The target is a nucleic acid-binding protein from an unclassified Streptomyces.

Target sequence: MATTYEFPSDLLAGQEELHQVRAELSALLKRLPWSVEPREGFSDDTGWRKVERPASPGWTADEQAEVEKLRRREHELAVFVSTHRFWSEVATPDRPEARSKLKHAHAEPPREHP

Starting minibinder sequence: SKKERIRRTLRKIMEIAEPEFVFDFAYIMYNLAGEDDEMAYKVLQMLKEEVEEGPVVKKEEILELLDEVEEILKE

Predicted starting complex, target first:
């Protein structure tokens, strides 16, 4: 990890937590119905006529709250990581590469992203 | 609305974004629009600088879209 960039510990921790939050959110969304609101199946005239879809019971209030909490936390971490002052220490042309290396510093390879 | 216009333009960026950081910044701004436009403007400036100088696919198209977002944010 330390071959090209020495990331501050708080930045590394923030990125790690962002990965964890995103993984948790992804897992939760996979368990939930495709729509937040209850919806009839394909014969519904809601604008989904091109694609066949099963009925959706929607999400419970607890499910909606948990997703909202995770999205809020994801957003806060994403802002923190992206706007960290460390980036001012990296020459602008090199920042895209440095950001990519940060994202992969603790991540399990590709299964979660591509 | 201003928020909706910003979000529509940012969605276009997200559809063509490479490398991944371009998508990440557009997504951050998408969520900031209408909530904290000052931070959205700050993030936009960071993204423009990094797109201009970095190895970004469709650089000119992305910069044009970012200029559109910037103009809307200034309204």
């Amino acid at each position: 990890m330390a071959t090209t960039y020495e990331f501050p510990s708080d930045l590394l921790a923030g990125q790690e937590e962002l990965h964890q939050v995103r993984a948790e959110l992804s897992a939760l969304l996979k368990r939930l119905p495709w729509s937040v609101e209850p919806r009839e199946g394909f014969s519904d005239d809601t604008g989904w006529r091109k694609v066949e879809r099963p009925a959706s019971p929607g999400w419970t209030a607890d499910e909606q709250a948990e997703v909202e909490k995770l999205r809020r936390r994801e957003h806060e971490l994403a802002v923190f990581v992206s706007t960290h002052r460390f980036w001012s220490e990296v020459a602008t042309p090199d920042r895209p590469e440095a950001r990519s290396k940060l994202k992969h510093a603790h991540a399990e390879p590709p299964r979660e992203h591509p | 609305s201003k928020k909706e216009r910003i979000r529509r333009t940012l969605r276009k960026i997200m559809e063509i974004a490479e490398p991944e950081f371009v998508f990440d910044f557009a997504y951050i701004m998408y969520n900031l629009a209408g909530e904290d436009d000052e931070m959205a403007y700050k993030v936009l400036q960071m993204l423009k600088e990094e797109v201009e100088e970095g190895p970004v696919v469709k650089k000119e198209e992305i910069l044009e879209l970012l200029d559109e977002v910037e103009e809307i944010l200034k309204e």

All structures and outcomes here are computed predictions, not measurements, so real binding may differ.

The first variant is E50Y. The binder's Glu50, on helix 3, rests against the target's Arg95 and forms salt bridges with it and Arg99. What's your call: keep, cut, or indifferent?

Result: Cut; predicted binding is far worse, and the binder has no reliable placement. Tyrosine is bulky and neutral, so it probably cannot replace an acid beside these arginines.

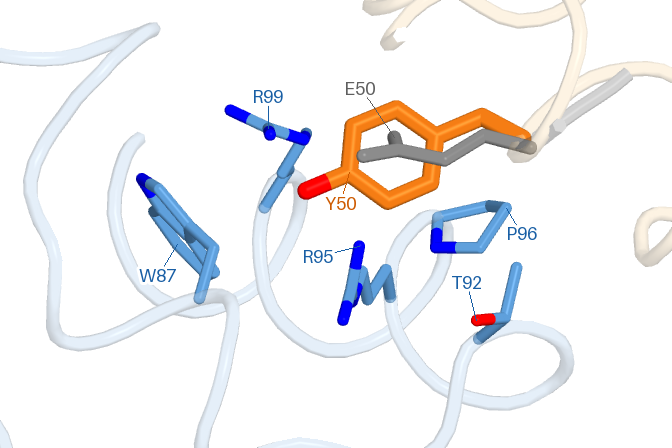
E50Y on the earlier design's pose, with the old side chain gray, the new one orange, and target residues including Arg95 and Arg99 blue. These views use one predicted model apiece and draw its polar contacts as dashes; only those that persist from model to model count as bonds in the text.

Next, F21Y and D24Y alter binder helix 2, where Phe21 touches the target's Pro96 and Arg99, and Asp24 pairs with the target's Lys103. Is predicted binding diminished?

Result: Yes, greatly, and no convincing complex emerges. Burying a new hydroxyl or losing the salt bridge could be responsible.

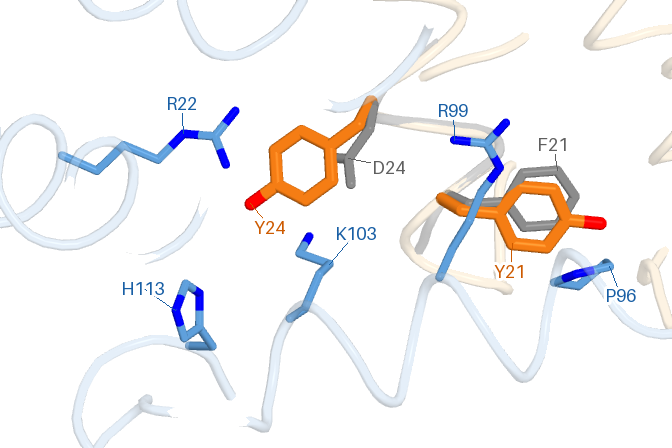
F21Y and D24Y on the earlier pose, near target Pro96, Arg99 and Lys103.

F21D replaces that same binder ring, while E53K changes a helix 3 glutamate lying against the target's Thr92 and Pro93. How does binding shift, if at all?

Result: It is predicted to shift far downward, leaving the binder's position uncertain. Aspartate is probably a poor partner for proline's nonpolar ring, though the charge reversal may also hurt.

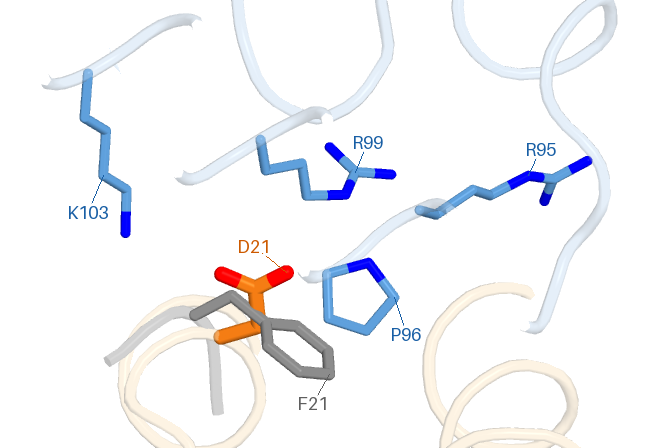
F21D with target Arg95, Pro96, Arg99 and Lys103.

E35K and G54V both fall in binder loops. Glu35 has no consistent contact with the target, and Gly54 only grazes its Pro93. Keep, cut, or indifferent?

Result: Keep; predicted binding improves, making this the running best. Val54 settles against the target's Pro93 and Pro96, while Lys35 finds no lasting partner. The binder's Asn31 gains a hydrogen bond to target His75, although Phe25 loses target Ser82, Leu32 loses His75, and Glu50 loses its Arg95 salt bridge. Valine covering the nonpolar prolines is the likelier explanation, but neither edit is tested alone.

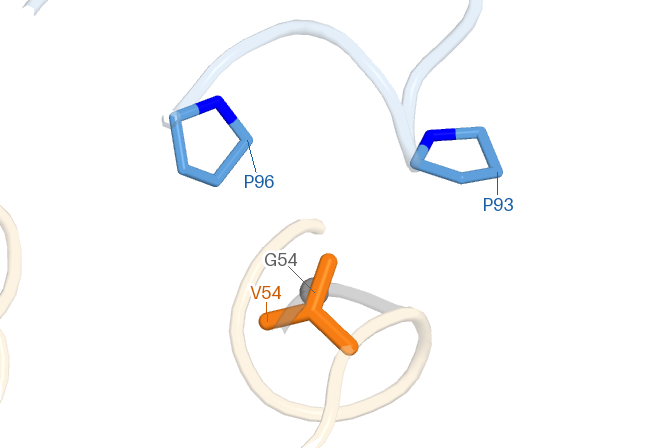
G54V with target Pro93 and Pro96.

On this new background come L32K and E53L. The binder's Leu32, on helix 2, now touches target Val79, and Glu53 still meets target Thr92 and Pro93. Does predicted binding diminish?

Result: Yes, sharply, with no dependable docked arrangement. A charge beside nonpolar Val79 may be costly, or the branched leucine may fit badly.

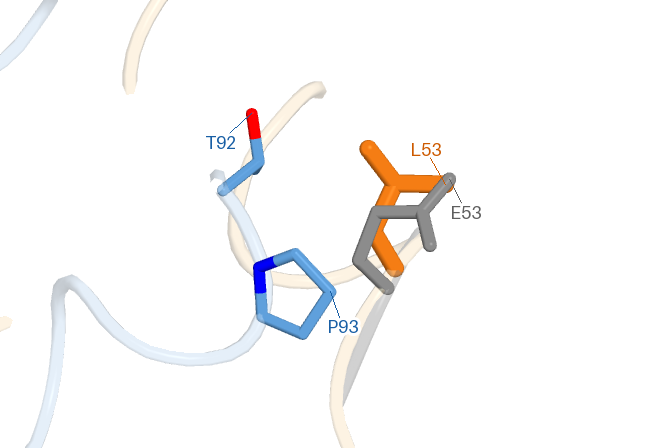
E53L with target Thr92 and Pro93.

L32N revisits the leucine against target Val79, this time alongside E49P. In the running best, helix 3's Glu49 touches and hydrogen-bonds to target Thr92 and forms a salt bridge with target Arg95. Which way, if any, does binding move?

Result: Far downward in the prediction, which cannot place the binder with confidence. Proline plausibly disrupts the helix as well as removing those polar bonds, and asparagine offers Val79 little nonpolar surface.

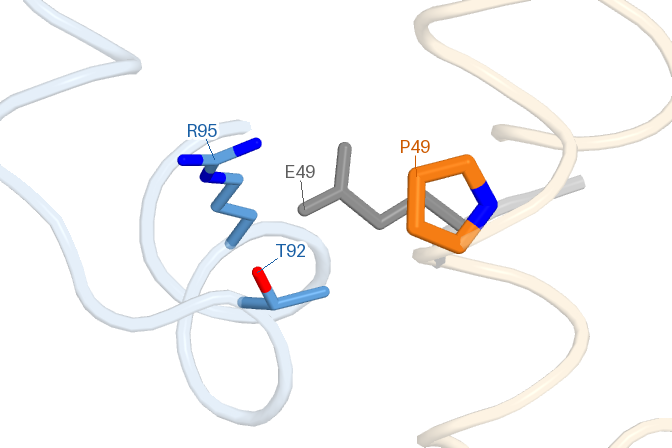
E49P with target Thr92 and Arg95.

F25K and E50S both change neighbors of the target's Arg99. The binder's Phe25 leans on it from helix 2, and Glu50 pairs with its charge. Would you keep this variant, cut it, or call it even?

Result: Cut; expected binding worsens greatly, and no clear binding mode remains. Adding a positive charge while removing a negative one likely makes this surface unwelcoming to arginine.

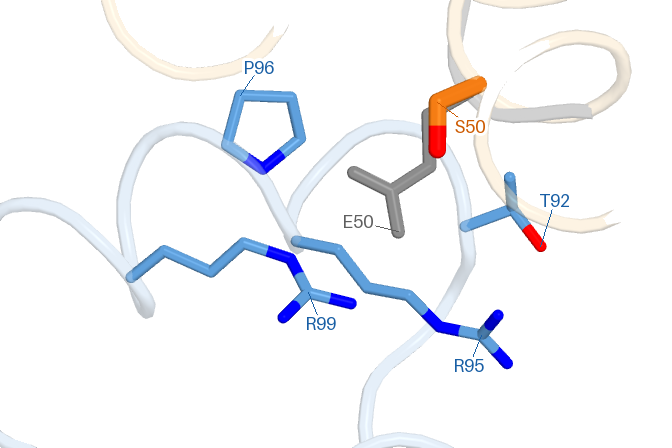
E50S on the earlier pose, near target Arg95 and Arg99.

Now take E20I with M46R. Glu20, on binder helix 2, forms a salt bridge with target Lys103, and Met46, on helix 3, sits against target Thr83. Is modelled binding diminished?

Result: Yes, by a wide margin, with no trustworthy complex to inspect. Both edits make the binder more positive, which probably suits this basic site poorly.

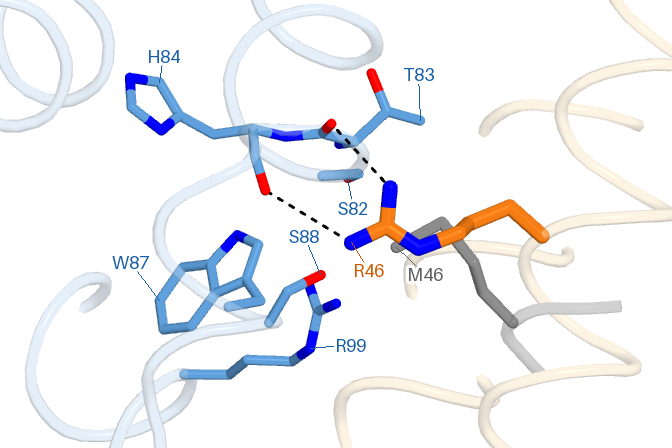
M46R with target Ser82, Thr83, Trp87 and Arg99.

F21V shrinks the binder side chain touching target Pro96, while E50W enlarges the one meeting target Arg95 and Arg99. Can you tell how binding shifts, if at all?

Result: Predicted binding falls steeply, and the docking is unresolved. Losing the acid again is a plausible cause, as with E50Y, though valine may also cover Pro96 less well.

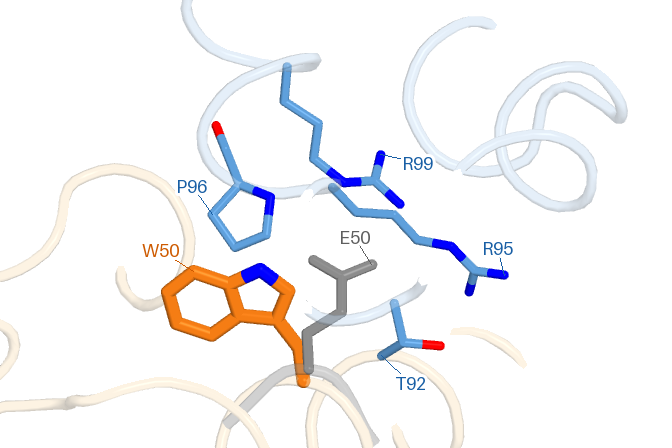
E50W on the earlier pose, near target Arg95, Pro96 and Arg99.

Y27A trims a binder helix 2 tyrosine that just brushes target Glu74 and His75. With it, V54K replaces the loop valine against target Pro93 and Pro96. Your call: keep, cut, or indifferent?

Result: Cut; computed binding is much worse, with no settled placement. Lysine probably matches the prolines less well than valine, but the missing tyrosine could contribute.

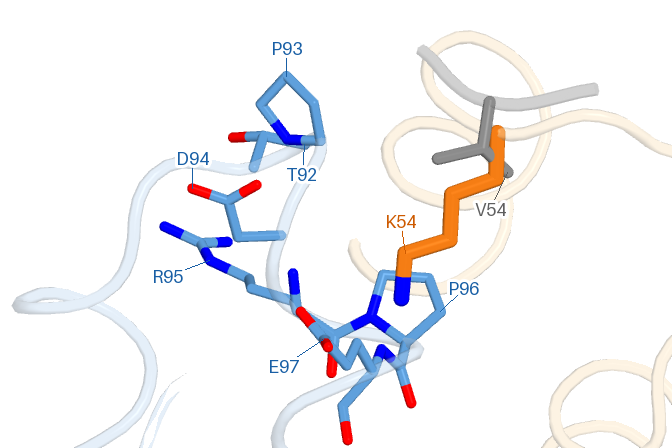
V54K on the earlier pose, near target Pro93 and Pro96.

I28L and N31H sit about a turn apart on binder helix 2. Ile28 contacts target Ala78, while Asn31 touches and hydrogen-bonds to target His75. Is predicted binding diminished in this variant?

Result: No; it is enhanced, and both edits join the running best. Leu28 reaches target Val79 as well as Ala78, and His31 lies against His75 without the hydrogen bond. Elsewhere, the binder's Lys42 meets target Thr83, and Glu20 trades its Lys103 salt bridge for hydrogen bonds to target Ser100 and His104. A snugger fit along the target helix may explain the gain, which belongs to the edits as a pair.

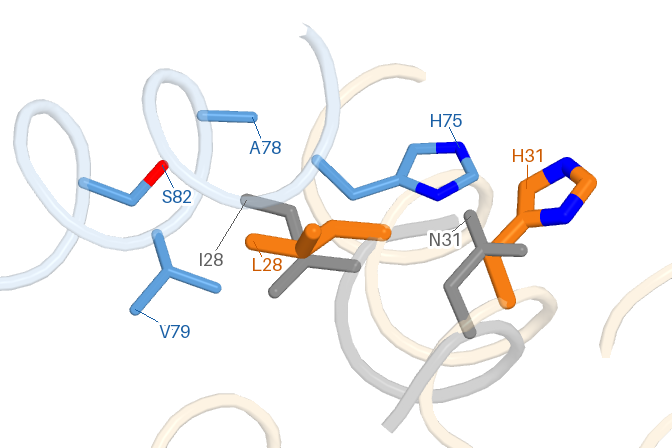
I28L and N31H with target His75, Ala78 and Val79.

M46Q and E50D change binder helix 3, where Met46 touches target Thr83, and Glu50 contacts target Arg95 and pairs with Arg99. How does binding respond, if at all?

Result: Predicted binding shifts downward, so the running best stands. Gln46 still touches Thr83, and Asp50 forms salt bridges with both arginines. The binder's Glu20 returns to target Lys103 at the cost of its hydrogen bonds, Phe21 gains target Arg99, and Leu32 loses target Val79. The shorter acid may tug the binder out of position, or glutamine may be too polar for its spot.

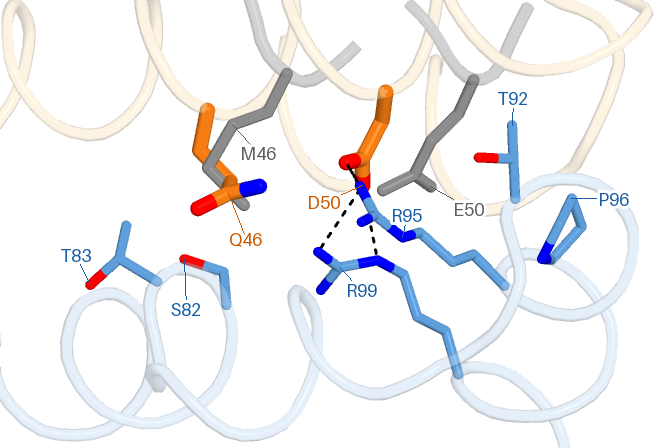
M46Q and E50D with target Thr83, Arg95 and Arg99.

On binder helix 2, D24N neutralizes the aspartate paired with target Lys103, and Y27F removes the hydroxyl from a tyrosine now skimming target Arg22 and Glu74. Keep, cut, or no difference?

Result: Cut; predicted binding worsens greatly and the binder shifts position. Asn24 hardly reaches Lys103, Phe27 has no stable contact, and Glu20 loses its hydrogen bonds to target Ser100 and His104. The lost charge pair is the likelier culprit, although the hydroxyl may matter too.

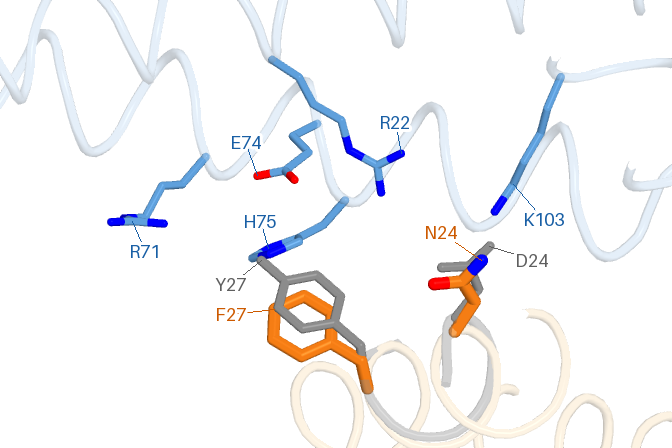
D24N and Y27F with target Arg22, Glu74 and Lys103.

L32P and E53R replace the binder's leucine against target Val79 and its glutamate against target Thr92 and Pro93. Is expected binding diminished?

Result: Yes, severely, and no credible complex forms. Proline could distort helix 2, but this pair cannot separate that from arginine's effect.

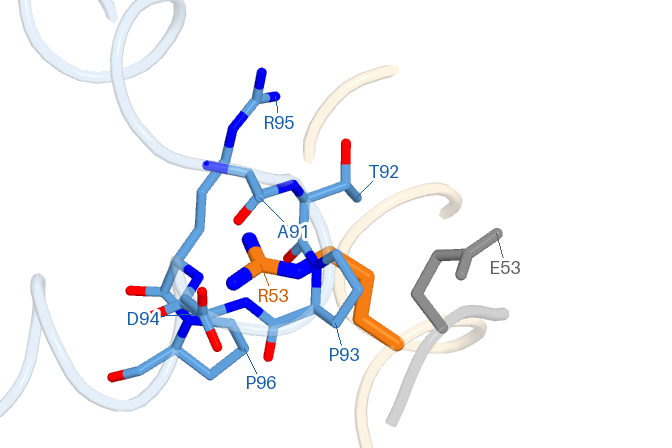
E53R from the paired variant on the earlier pose, near target Thr92, Pro93 and Arg95.

E53R now comes alone, changing the binder's contact with target Thr92 and Pro93 while leaving Leu32 intact. Does binding shift up, down, or not at all?

Result: Predicted binding shifts far down, again without a reliable placement. Arginine is enough to do the damage, perhaps because it brings bulk and positive charge near the target's Arg95.

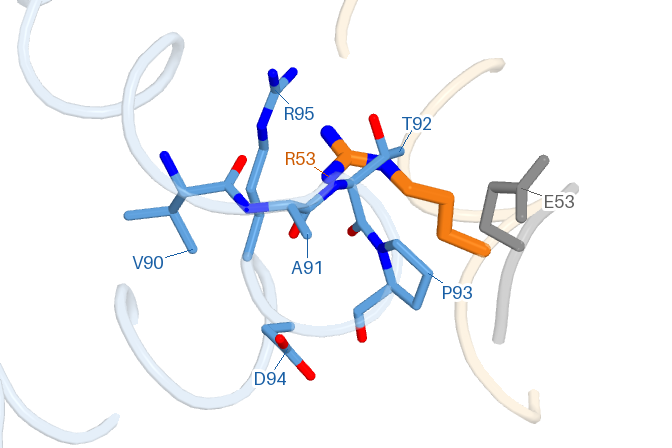
E53R alone on the earlier pose, near target Thr92, Pro93 and Arg95.

E53A shortens the same binder glutamate, beside target Thr92 and Pro93, to a methyl side chain. What's the call: keep, cut, or indifferent?

Result: Keep; predicted binding improves, giving a new running best. Ala53 retains both contacts, and the binder's Glu50 now also touches target Pro96. This spot apparently needs no charge, and a small, helix-friendly residue may let the surfaces settle closer.

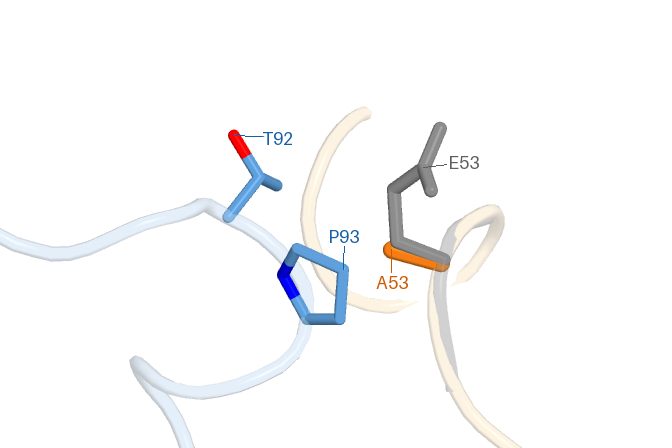
E53A with target Thr92 and Pro93.

The overall best carries I28L, N31H, E35K, E53A and G54V. Its interface is modelled with confidence, and it is predicted to bind far better than the starting design.

Final sequence: SKKERIRRTLRKIMEIAEPEFVFDFAYLMYHLAGKDDEMAYKVLQMLKEEVEAVPVVKKEEILELLDEVEEILKE

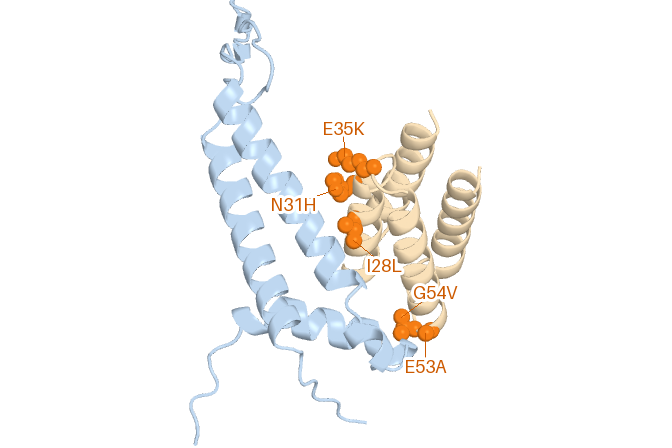
The final complex, with the target pale blue, the binder pale orange, and side chains that differ from the start as orange spheres.

The predictions favor a binder that meets this target's basic residues with acids: Glu50 for the target's Arg99, and Asp24 and Glu20 for its Lys103, with Glu20 also hydrogen-bonding to its His104. The evidence is most direct for Glu50, the only one of these edited alone.

Around those charges, they favor close, mostly nonpolar contact. On binder helix 2, Phe21 and Phe25 cover the target's Pro96 and Arg99, while Leu28, His31 and Leu32 line its His75, Ala78 and Val79. On helix 3, Met39 and Met46 meet the target's Val79 and Thr83. A small Ala53 and a hydrophobic Val54 suit the target patch formed by Thr92, Pro93 and Pro96.

The predictions argue against tyrosine at binder position 50 and arginine at 53. Less directly, the paired edits also warn against neutralizing the acids facing Lys103, putting prolines in the contact helices, and introducing lysine or arginine at the positions that carry the interface.